An asparagine on a β-strand, set among hydrophobic side chains and a few residues from an arginine-rich loop, marked the binding site on the target, a MaoC-like domain-containing protein from Aliidongia. The binder was an 84-residue minibinder. All structures and effects described here are a model's predictions, plausible but untested by experiment.

Target sequence: MIFTPPAVPVTPVRGFEELSVGQRFQLGSVTLDRSDTIGFARDFDPQPFHLDDAAAASSMFGQLVASGMHTISAIFGLSVRSGVLKECNLGGSGMTDVKWVRPVRPGDVLSLELTVLNLIPSTRRPDRGTVHIRYDVTNQEDQPTLSLVLHHIVARV

Starting binder sequence: SKKLSDEDVEEIIKSTARSLVRILNGDDDDDYDDDDDDDKEEAFEQFLKNLSQVENSNVDSEALKKAIKALMAILEAVLAALKQ

Co-folded model of the target and the binder:
């Protein structure tokens, strides 16, 4: 996989209190090549249309496509590599509203935007809170490919 | 641009409403022991702050403006009840 940083560098968020609902982050892009696509699918999603061109040509996709699970993992990897939450991340509590809107093909460039949807102080743990963040993914033609919401647990200052 | 779309606003409202219900039921995203009479007031005050920021972002939809105001009114009533 090839990770490309955003044109405008991302400043790491220092903690829960520095976030605002509606805040956006442009986090650059990731490119999945053919060997990445097949390698991931061999271990984690060994469907014929992710592994073999002839099988994929006969499928509803018409050509080789990446596993939807791979695209989630690649985009999450992009978000981690961006460092946007590196100073405050404590873990995650869930993922909701996953929508695979468009197939991803080997060589596609997937760009990531984050939008903060909710800030939830922990009711028991004064040192942390949960941030609901929508991940919006577009390809090189500015077409939506994937959206999902991740629940990030982050430190408070 | 910092302007929120109607879809963004709708999802913010939905997420806030779900979180309100979960907290009233004693649930917490980051703790496996959810049965506690902890600091719910701070969470609800944060939700009011969140919704106020969305309201100030010049929301286009009149239905969504009304939904924001209604949810803020619910949060204010719940906060008042907790302070008894």
């Amino acid at each position: 996989m090839i990770f490309t940083p955003p044109a405008v560098p991302v400043t790491p968020v220092r903690g829960f209190e520095e976030l605002s609902v509606g805040q956006r982050f442009q986090l650059g892009s990731v490119t999945l090549d053919r060997s990445d696509t097949i390698g991931f699918a061999r271990d984690f999603d060994p469907q014929p249309f992710h592994l073999d061109d002839a099988a994929a040509a006969s499928s509803m996709f018409g050509q080789l496509v990446a596993s939807g699970m791979h695209t989630i993992s690649a985009i999450f990897g992009l978000s981690v590599r961006s460092g946007v939450l590196k100073e405050c991340n404590l873990g995650g509590s869930g993922m909701t509203d996953v929508k695979w809107v468009r197939p991803v093909r080997p060589g596609d460039v997937l760009s990531l935007e984050l939008t903060v949807l909710n800030l939830i102080p922990s009711t028991r743990r004064p040192d942390r809170g949960t941030v609901h963040i929508r991940y919006d993914v577009t390809n090189q033609e500015d077409q939506p490919t994937l959206s999902l919401v991740l629940h990030h647990i982050v430190a408070r200052v | 641009s910092k302007k929120l779309s109607d879809e963004d606003v709708e999802e913010i409202i939905k997420s806030t409403a779900r979180s309100l219900v979960r907290i009233l039921n004693g649930d917490d995203d980051d703790d496996y022991d959810d049965d506690d009479d902890d600091d719910k007031e701070e969470a609800f005050e944060q939700f009011l702050k969140n919704l106020s920021q969305v309201e100030n972002s010049n929301v286009d939809s009149e239905a969504l403006k009304k939904a924001i105001k209604a949810l803020m009114a619910i949060l204010e009533a719940v906060l008042a009840a907790l302070k008894q």

That asparagine, Asn118, formed hydrogen bonds with Ser15 and Ser19 in the binder's first helix. On the same helix, Ile12 rested on target Val21 and Leu117, and Asp8 paired with target Arg24 and Arg134. An aspartate-rich binder loop met the target loop around Thr123, and the second helix covered target Leu119 to Pro121. Each round mutated the best design so far, the parent, and was judged against it.

Round 1 introduced Asp29Glu in the binder's acidic loop, and computed binding went up. The aspartate had touched target Thr130 and hydrogen-bonded to His132. Glutamate kept those contacts and added hydrogen bonds to target Ser93 and His151, probably because its extra methylene carried the carboxylate within reach. This design became the parent.

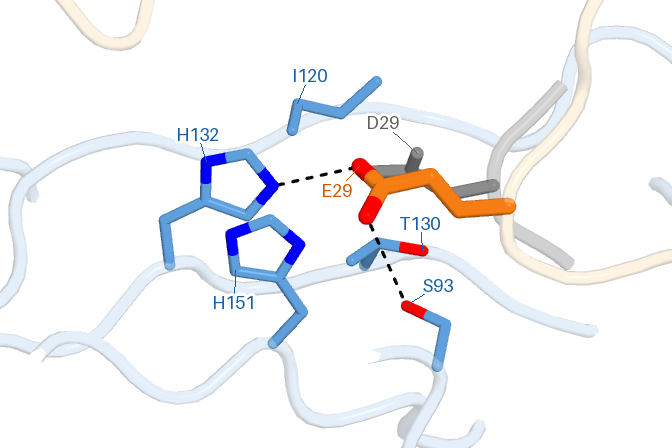
Asp29Glu, with the old side chain in gray, the new one in orange, and target Ser93, Thr130, His132 and His151 in blue. The close-ups each come from a single predicted structure, whose polar contacts are dashed; the text goes by what most predictions agree on, which may be fewer bonds.

Round 2 tried Ile12Phe in the first helix. Predicted binding was far weaker. The ring still touched target Val21 but traded Leu117 for Asn118, and binder Ser15 lost its backbone hydrogen bond with Asn118. The patch seemed unable to take so large a group without disturbing the helix, and Ile12 stayed.

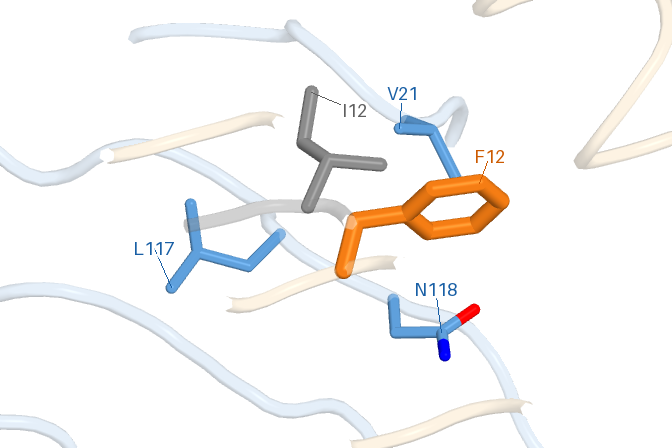
Ile12Phe beside target Val21, Leu117 and Asn118.

In round 3, Lys2Phe near the N-terminus and Asp31Phe in the acidic loop were predicted to impair binding severely. Phe2 found target Ser20, whereas the lysine had only grazed Arg24. Phe31 gave up a salt bridge with target Arg125 to lie against Gly92, Ser93 and Ile153. These contacts did not readily explain so large a loss, and both mutations were dropped.

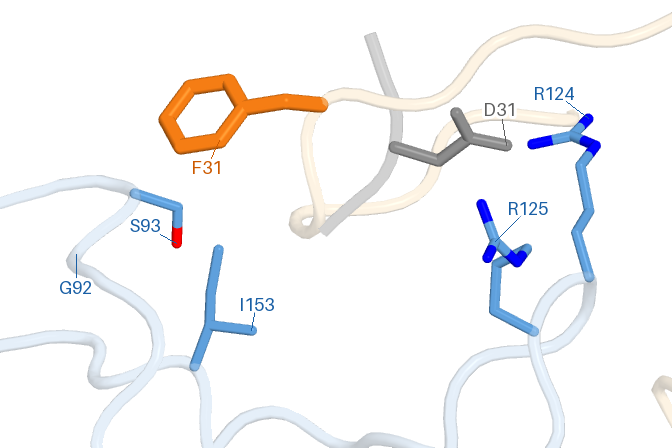
Asp31Phe with target Gly92, Ser93, Arg125 and Ile153.

Round 4 paired Asp34Gly with Asp38Gly, both in the acidic loop, and predicted binding was stronger. Asp34 had hardly met the target, but Asp38 had lain against target Thr123 and formed a salt bridge with Arg124. Neither glycine made much contact, so the interface offered no clear reason for the gain. Glycine may have let the loop bend more easily or eased repulsion among its crowded carboxylates. Both mutations were carried forward.

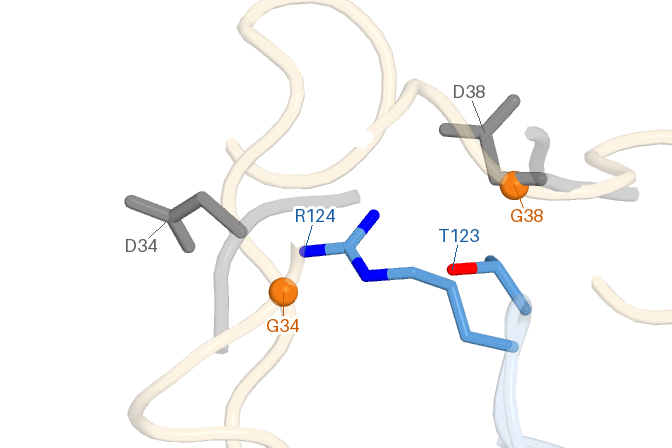
Asp34Gly and Asp38Gly near target Thr123 and Arg124.

Round 5 combined Glu11Arg in the first helix with Glu42Pro in the second. Computed binding went down sharply. Position 11 still touched target Leu117, but it exchanged one like-charged neighbor, target Asp97, for others, Lys99 and Arg134. Pro42 lost the glutamate's salt bridge with target Arg156 and most of its contact with Pro121, and proline can also distort a helix. Either mutation could have been responsible, and neither was kept.

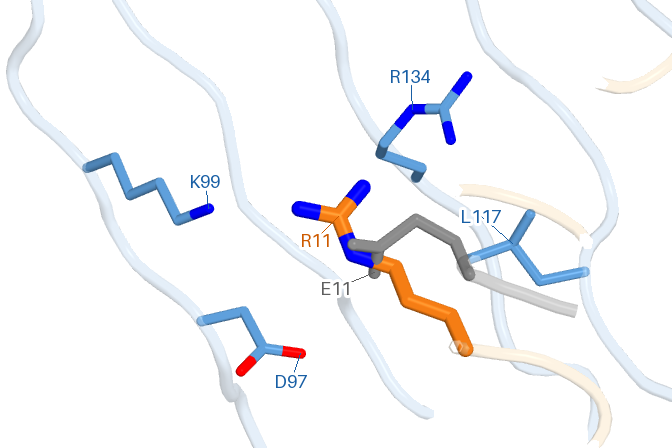
Glu11Arg among target Asp97, Lys99, Leu117 and Arg134.

Round 6 brought Glu7Gln and Asp8Trp to the first helix and Glu42Gln and Val54Asp to the second. Predicted binding was much weaker, and the binder could no longer be placed reliably, so its new contacts were unknown. In the parent, Glu7 and Val54 had been peripheral, while Asp8 paired with target Arg24 and Arg134, and Glu42 with Arg156. Removing those charge pairs was a plausible cause, though the mutations could not be separated. The parent stood.

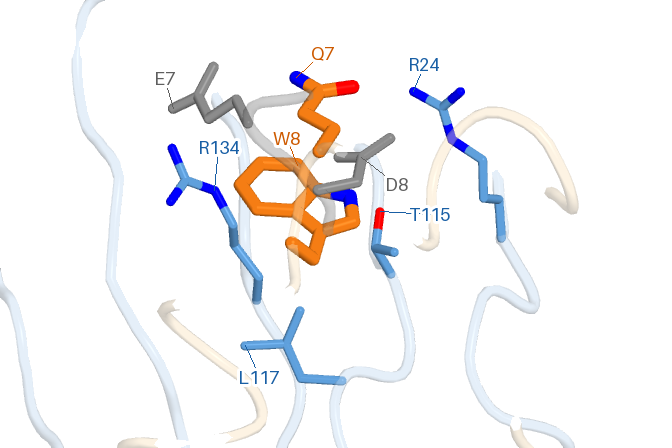
Asp8Trp and Glu7Gln with target Arg24, Thr115, Leu117 and Arg134.

Round 7 made Val59Ile, in the loop after the second helix, and computed binding held about level. Neither side chain made lasting contact with the target, so the added carbon presumably had nothing to act on. Val59 was retained.

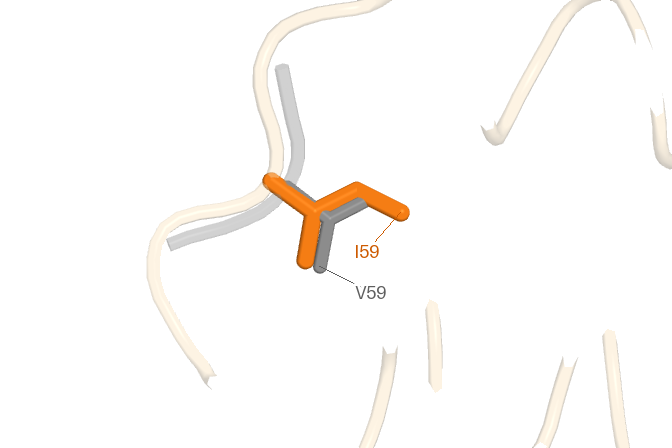
Val59Ile, with no target residue near enough to be drawn.

Round 8 tested Ile12Leu in the first helix and Glu42Lys in the second, which together were predicted to impair binding greatly. Like phenylalanine before it, Leu12 left target Leu117 for Asn118, and it lost Val21 as well. This suggested that isoleucine's β-branched shape mattered along with its size. Lys42 put a positive charge where glutamate had paired with target Arg156, and it only brushed Pro121. The loss could not be divided between the mutations, and both were discarded.

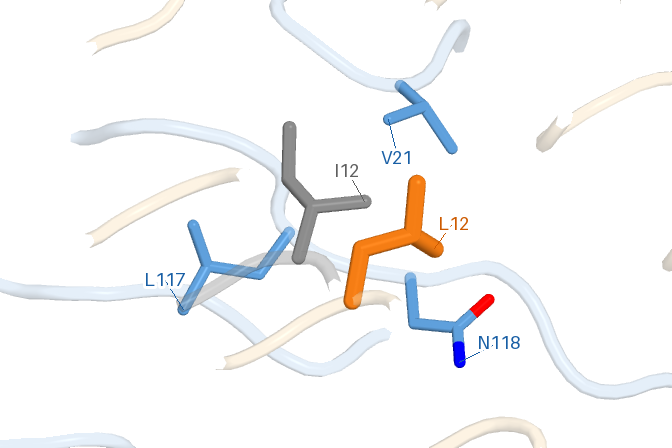
Ile12Leu beside target Val21, Leu117 and Asn118.

With Arg22Phe in the first helix and Glu29Pro in the acidic loop, round 9 sent computed binding steeply down. Arg22 had only skirted target His151, and Phe22 found no stable partner. Pro29 lacked the glutamate's hydrogen bonds to target Ser93, His132 and His151. Given round 1, that seemed the likelier cause, although Phe22 may have contributed. The parent was unchanged.

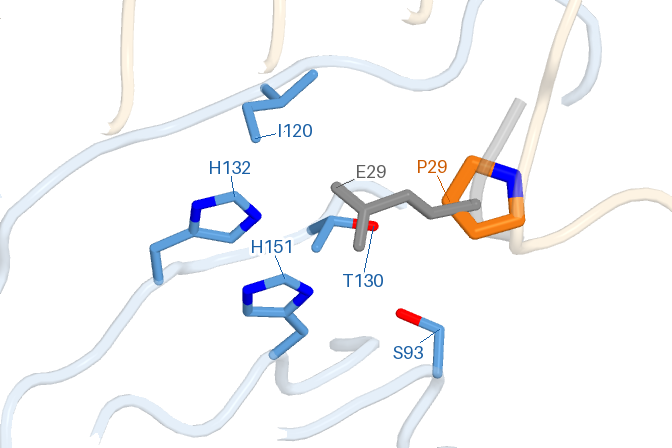
Glu29Pro with target Ser93, Thr130, His132 and His151.

Round 10 placed Gly34Thr in the acidic loop, and predicted binding was about the same. The glycine had been at the fringe of target Arg124, and threonine made no persistent contact. The position apparently did not require glycine's flexibility, but with nothing gained, Gly34 remained.

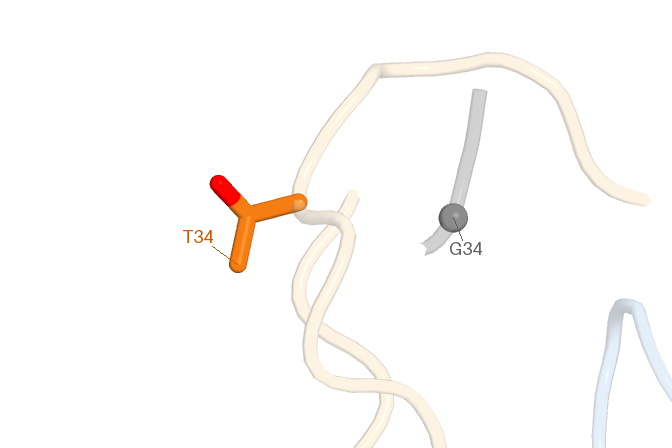
Gly34Thr, with the old binder overlaid on the new pose and no target residue close enough to show.

Round 11 joined Glu7Asp in the first helix to Asp31Pro in the acidic loop. Computed binding hardly moved. Either acid at position 7 only grazed target Arg134. Pro31 surrendered salt bridges with target Arg124 and Arg125 and settled against Ser93, while binder Asp28 gained hydrogen bonds to target Ser122 and Thr123. Some packing on target Ile120 and Thr123 also disappeared, so gains and losses may have canceled. The variant was set aside.

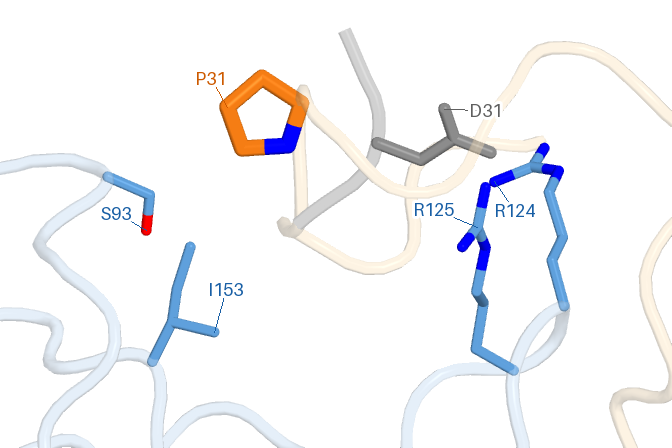
Asp31Pro with target Ser93, Arg124, Arg125 and Ile153.

In round 12, Lys3Glu reversed a charge near the binder's N-terminus and left predicted binding essentially unchanged. An acid might have attracted target Arg24, but glutamate scarcely reached it, just as lysine had. Opposite charges probably need a closer, steadier approach to help. Lys3 stayed.

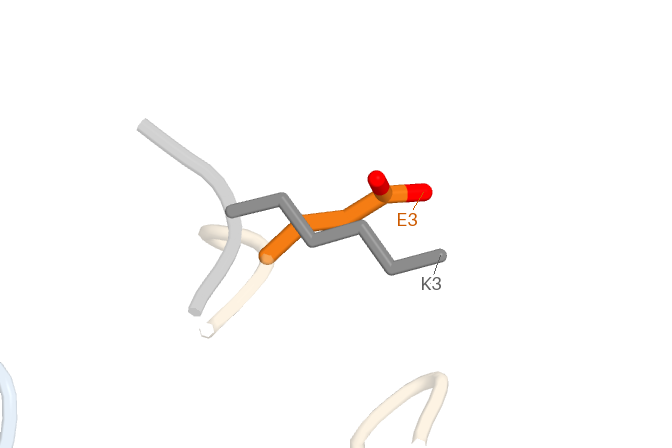
Lys3Glu, with no target residue within drawing distance.

Round 13 combined Lys2Pro near the N-terminus, Glu7Tyr and Glu11Ala in the first helix, and Asp31Pro in the acidic loop. The set was predicted to improve binding. Where Glu7 had made little contact, Tyr7 lay against target Arg134 and Asp136, with a hydrogen bond to Asp136 and a backbone hydrogen bond with Arg134. Tyrosine suits such a spot because its ring can cover neighboring side chains while its hydroxyl donates to a carboxylate.

Ala11 kept the contact with target Leu117 without holding an acid near Asp97, and Pro2 removed a positive charge from beside target Arg24. Pro31 repeated the loop changes of round 11, which had brought no net benefit there. The gain therefore probably came from the other mutations, though none was tested alone. All four passed into the new parent.

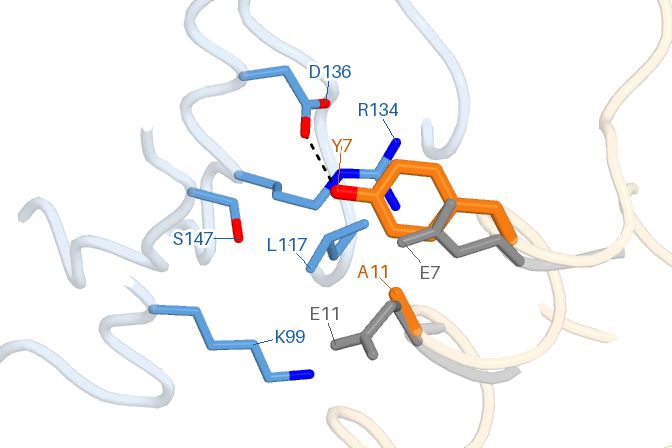
Glu7Tyr and Glu11Ala with target Lys99, Leu117, Arg134 and Asp136.

Round 14 tried Asp35Gly in the acidic loop, with no appreciable effect on computed binding. Both residues sat at the edge of target Arg124. Binder Gly26, Asp28 and Asp33 lost contacts with target Arg124 or Arg125, which suggested that those particular contacts were dispensable. The parent kept Asp35.

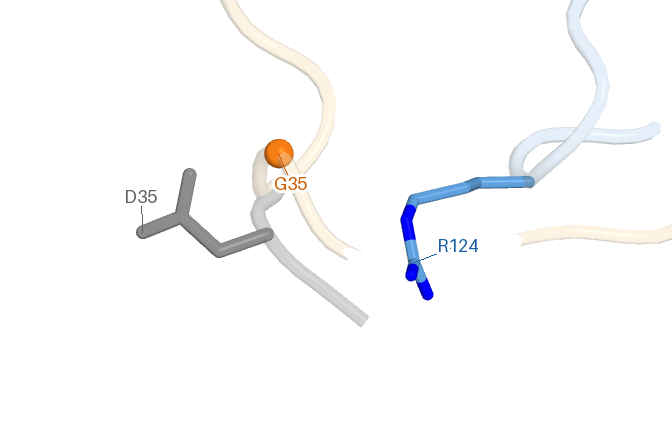
Asp35Gly near target Arg124.

Round 15 made Pro2Ala and Leu4Pro near the N-terminus, Asp30Glu in the acidic loop, and Phe47Tyr in the second helix. Predicted binding was far weaker. Positions 2 and 4 remained marginal, and Tyr47 rested on target Ile120 as phenylalanine had. Glu30 still touched target Arg128 but moved its salt bridge to Arg125 and hydrogen-bonded to Ser122, while binder Asp28 lost bonds to target Ser122 and the Thr123 backbone. The longer acid may have displaced its neighbor, but no single cause was established. None of the mutations was adopted.

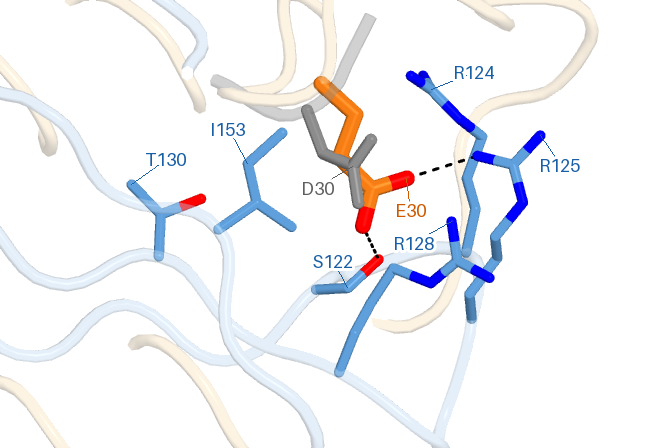
Asp30Glu with target Ser122, Arg124, Arg125 and Arg128.

Round 16 paired Thr16Asn in the first helix with Asp37Gly in the acidic loop, and computed binding went down. Thr16 had hardly reached target Asn118, whereas Asn16 lay against it and hydrogen-bonded to the backbone of target Leu117. Gly37 lost only a faint contact with target Arg124. However, binder Asp28 again lost bonds to target Ser122 and Thr123, and binder Gly26 its bond to Arg124, which perhaps outweighed the new contacts. The parent was retained.

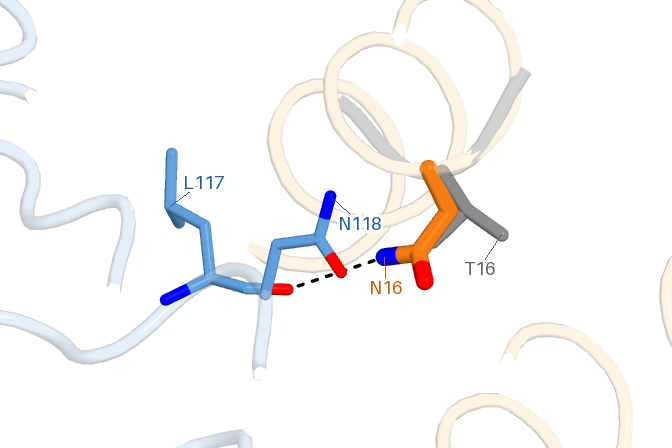
Thr16Asn beside target Leu117 and Asn118.

The best design overall came from round 13 and carried Lys2Pro, Glu7Tyr, Glu11Ala, Asp29Glu, Asp31Pro, Asp34Gly and Asp38Gly. Its predicted binding was far stronger than that of the starting design, and its interface was modeled with confidence.

Final binder sequence: SPKLSDYDVEAIIKSTARSLVRILNGDDEDPYDGDDDGDKEEAFEQFLKNLSQVENSNVDSEALKKAIKALMAILEAVLAALKQ

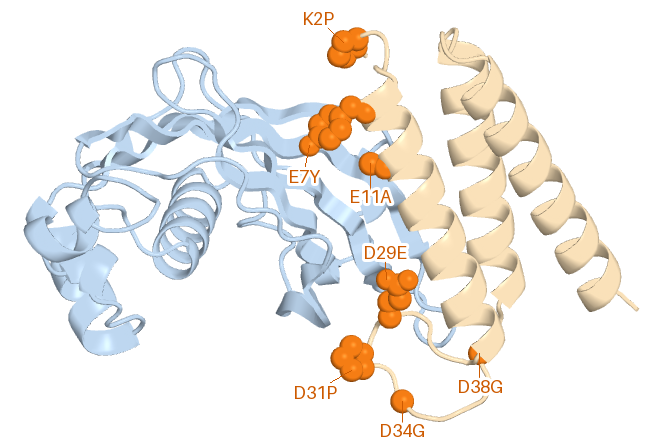
The whole final complex, with the target in pale blue, the binder in pale orange, and the side chains that differ from the start as orange spheres.

Against this target, the predictions favored a first helix with isoleucine at position 12 over target Val21 and Leu117, and small hydroxyl side chains at 15 and 19 for target Asn118. Around these, the best design had an acid at 8 for target Arg24 and Arg134, and basic residues at 14 and 18 for target Asp97. Tyrosine at 7 and a small neutral residue at 11 were favored as part of a group. In the loop, the predictions preferred glutamate at 29, facing target His132, and the best design held Asp28 against target Ser122 and Thr123, and Asp30 against Arg128. Its second helix offered an acid at 42 to target Arg156 and an aromatic ring at 47 to Ile120. Of these positions, only 12 and 29 were tested singly.

The predictions disfavored phenylalanine at binder position 12 and, within combined mutations, leucine at 12, arginine at 11, proline at 29 and loss of the acids at 8 or 42. They did not reward every acid near the target's arginines, since the loop fared better without those at 34 and 38, and single mutations at the margins of the interface made little difference.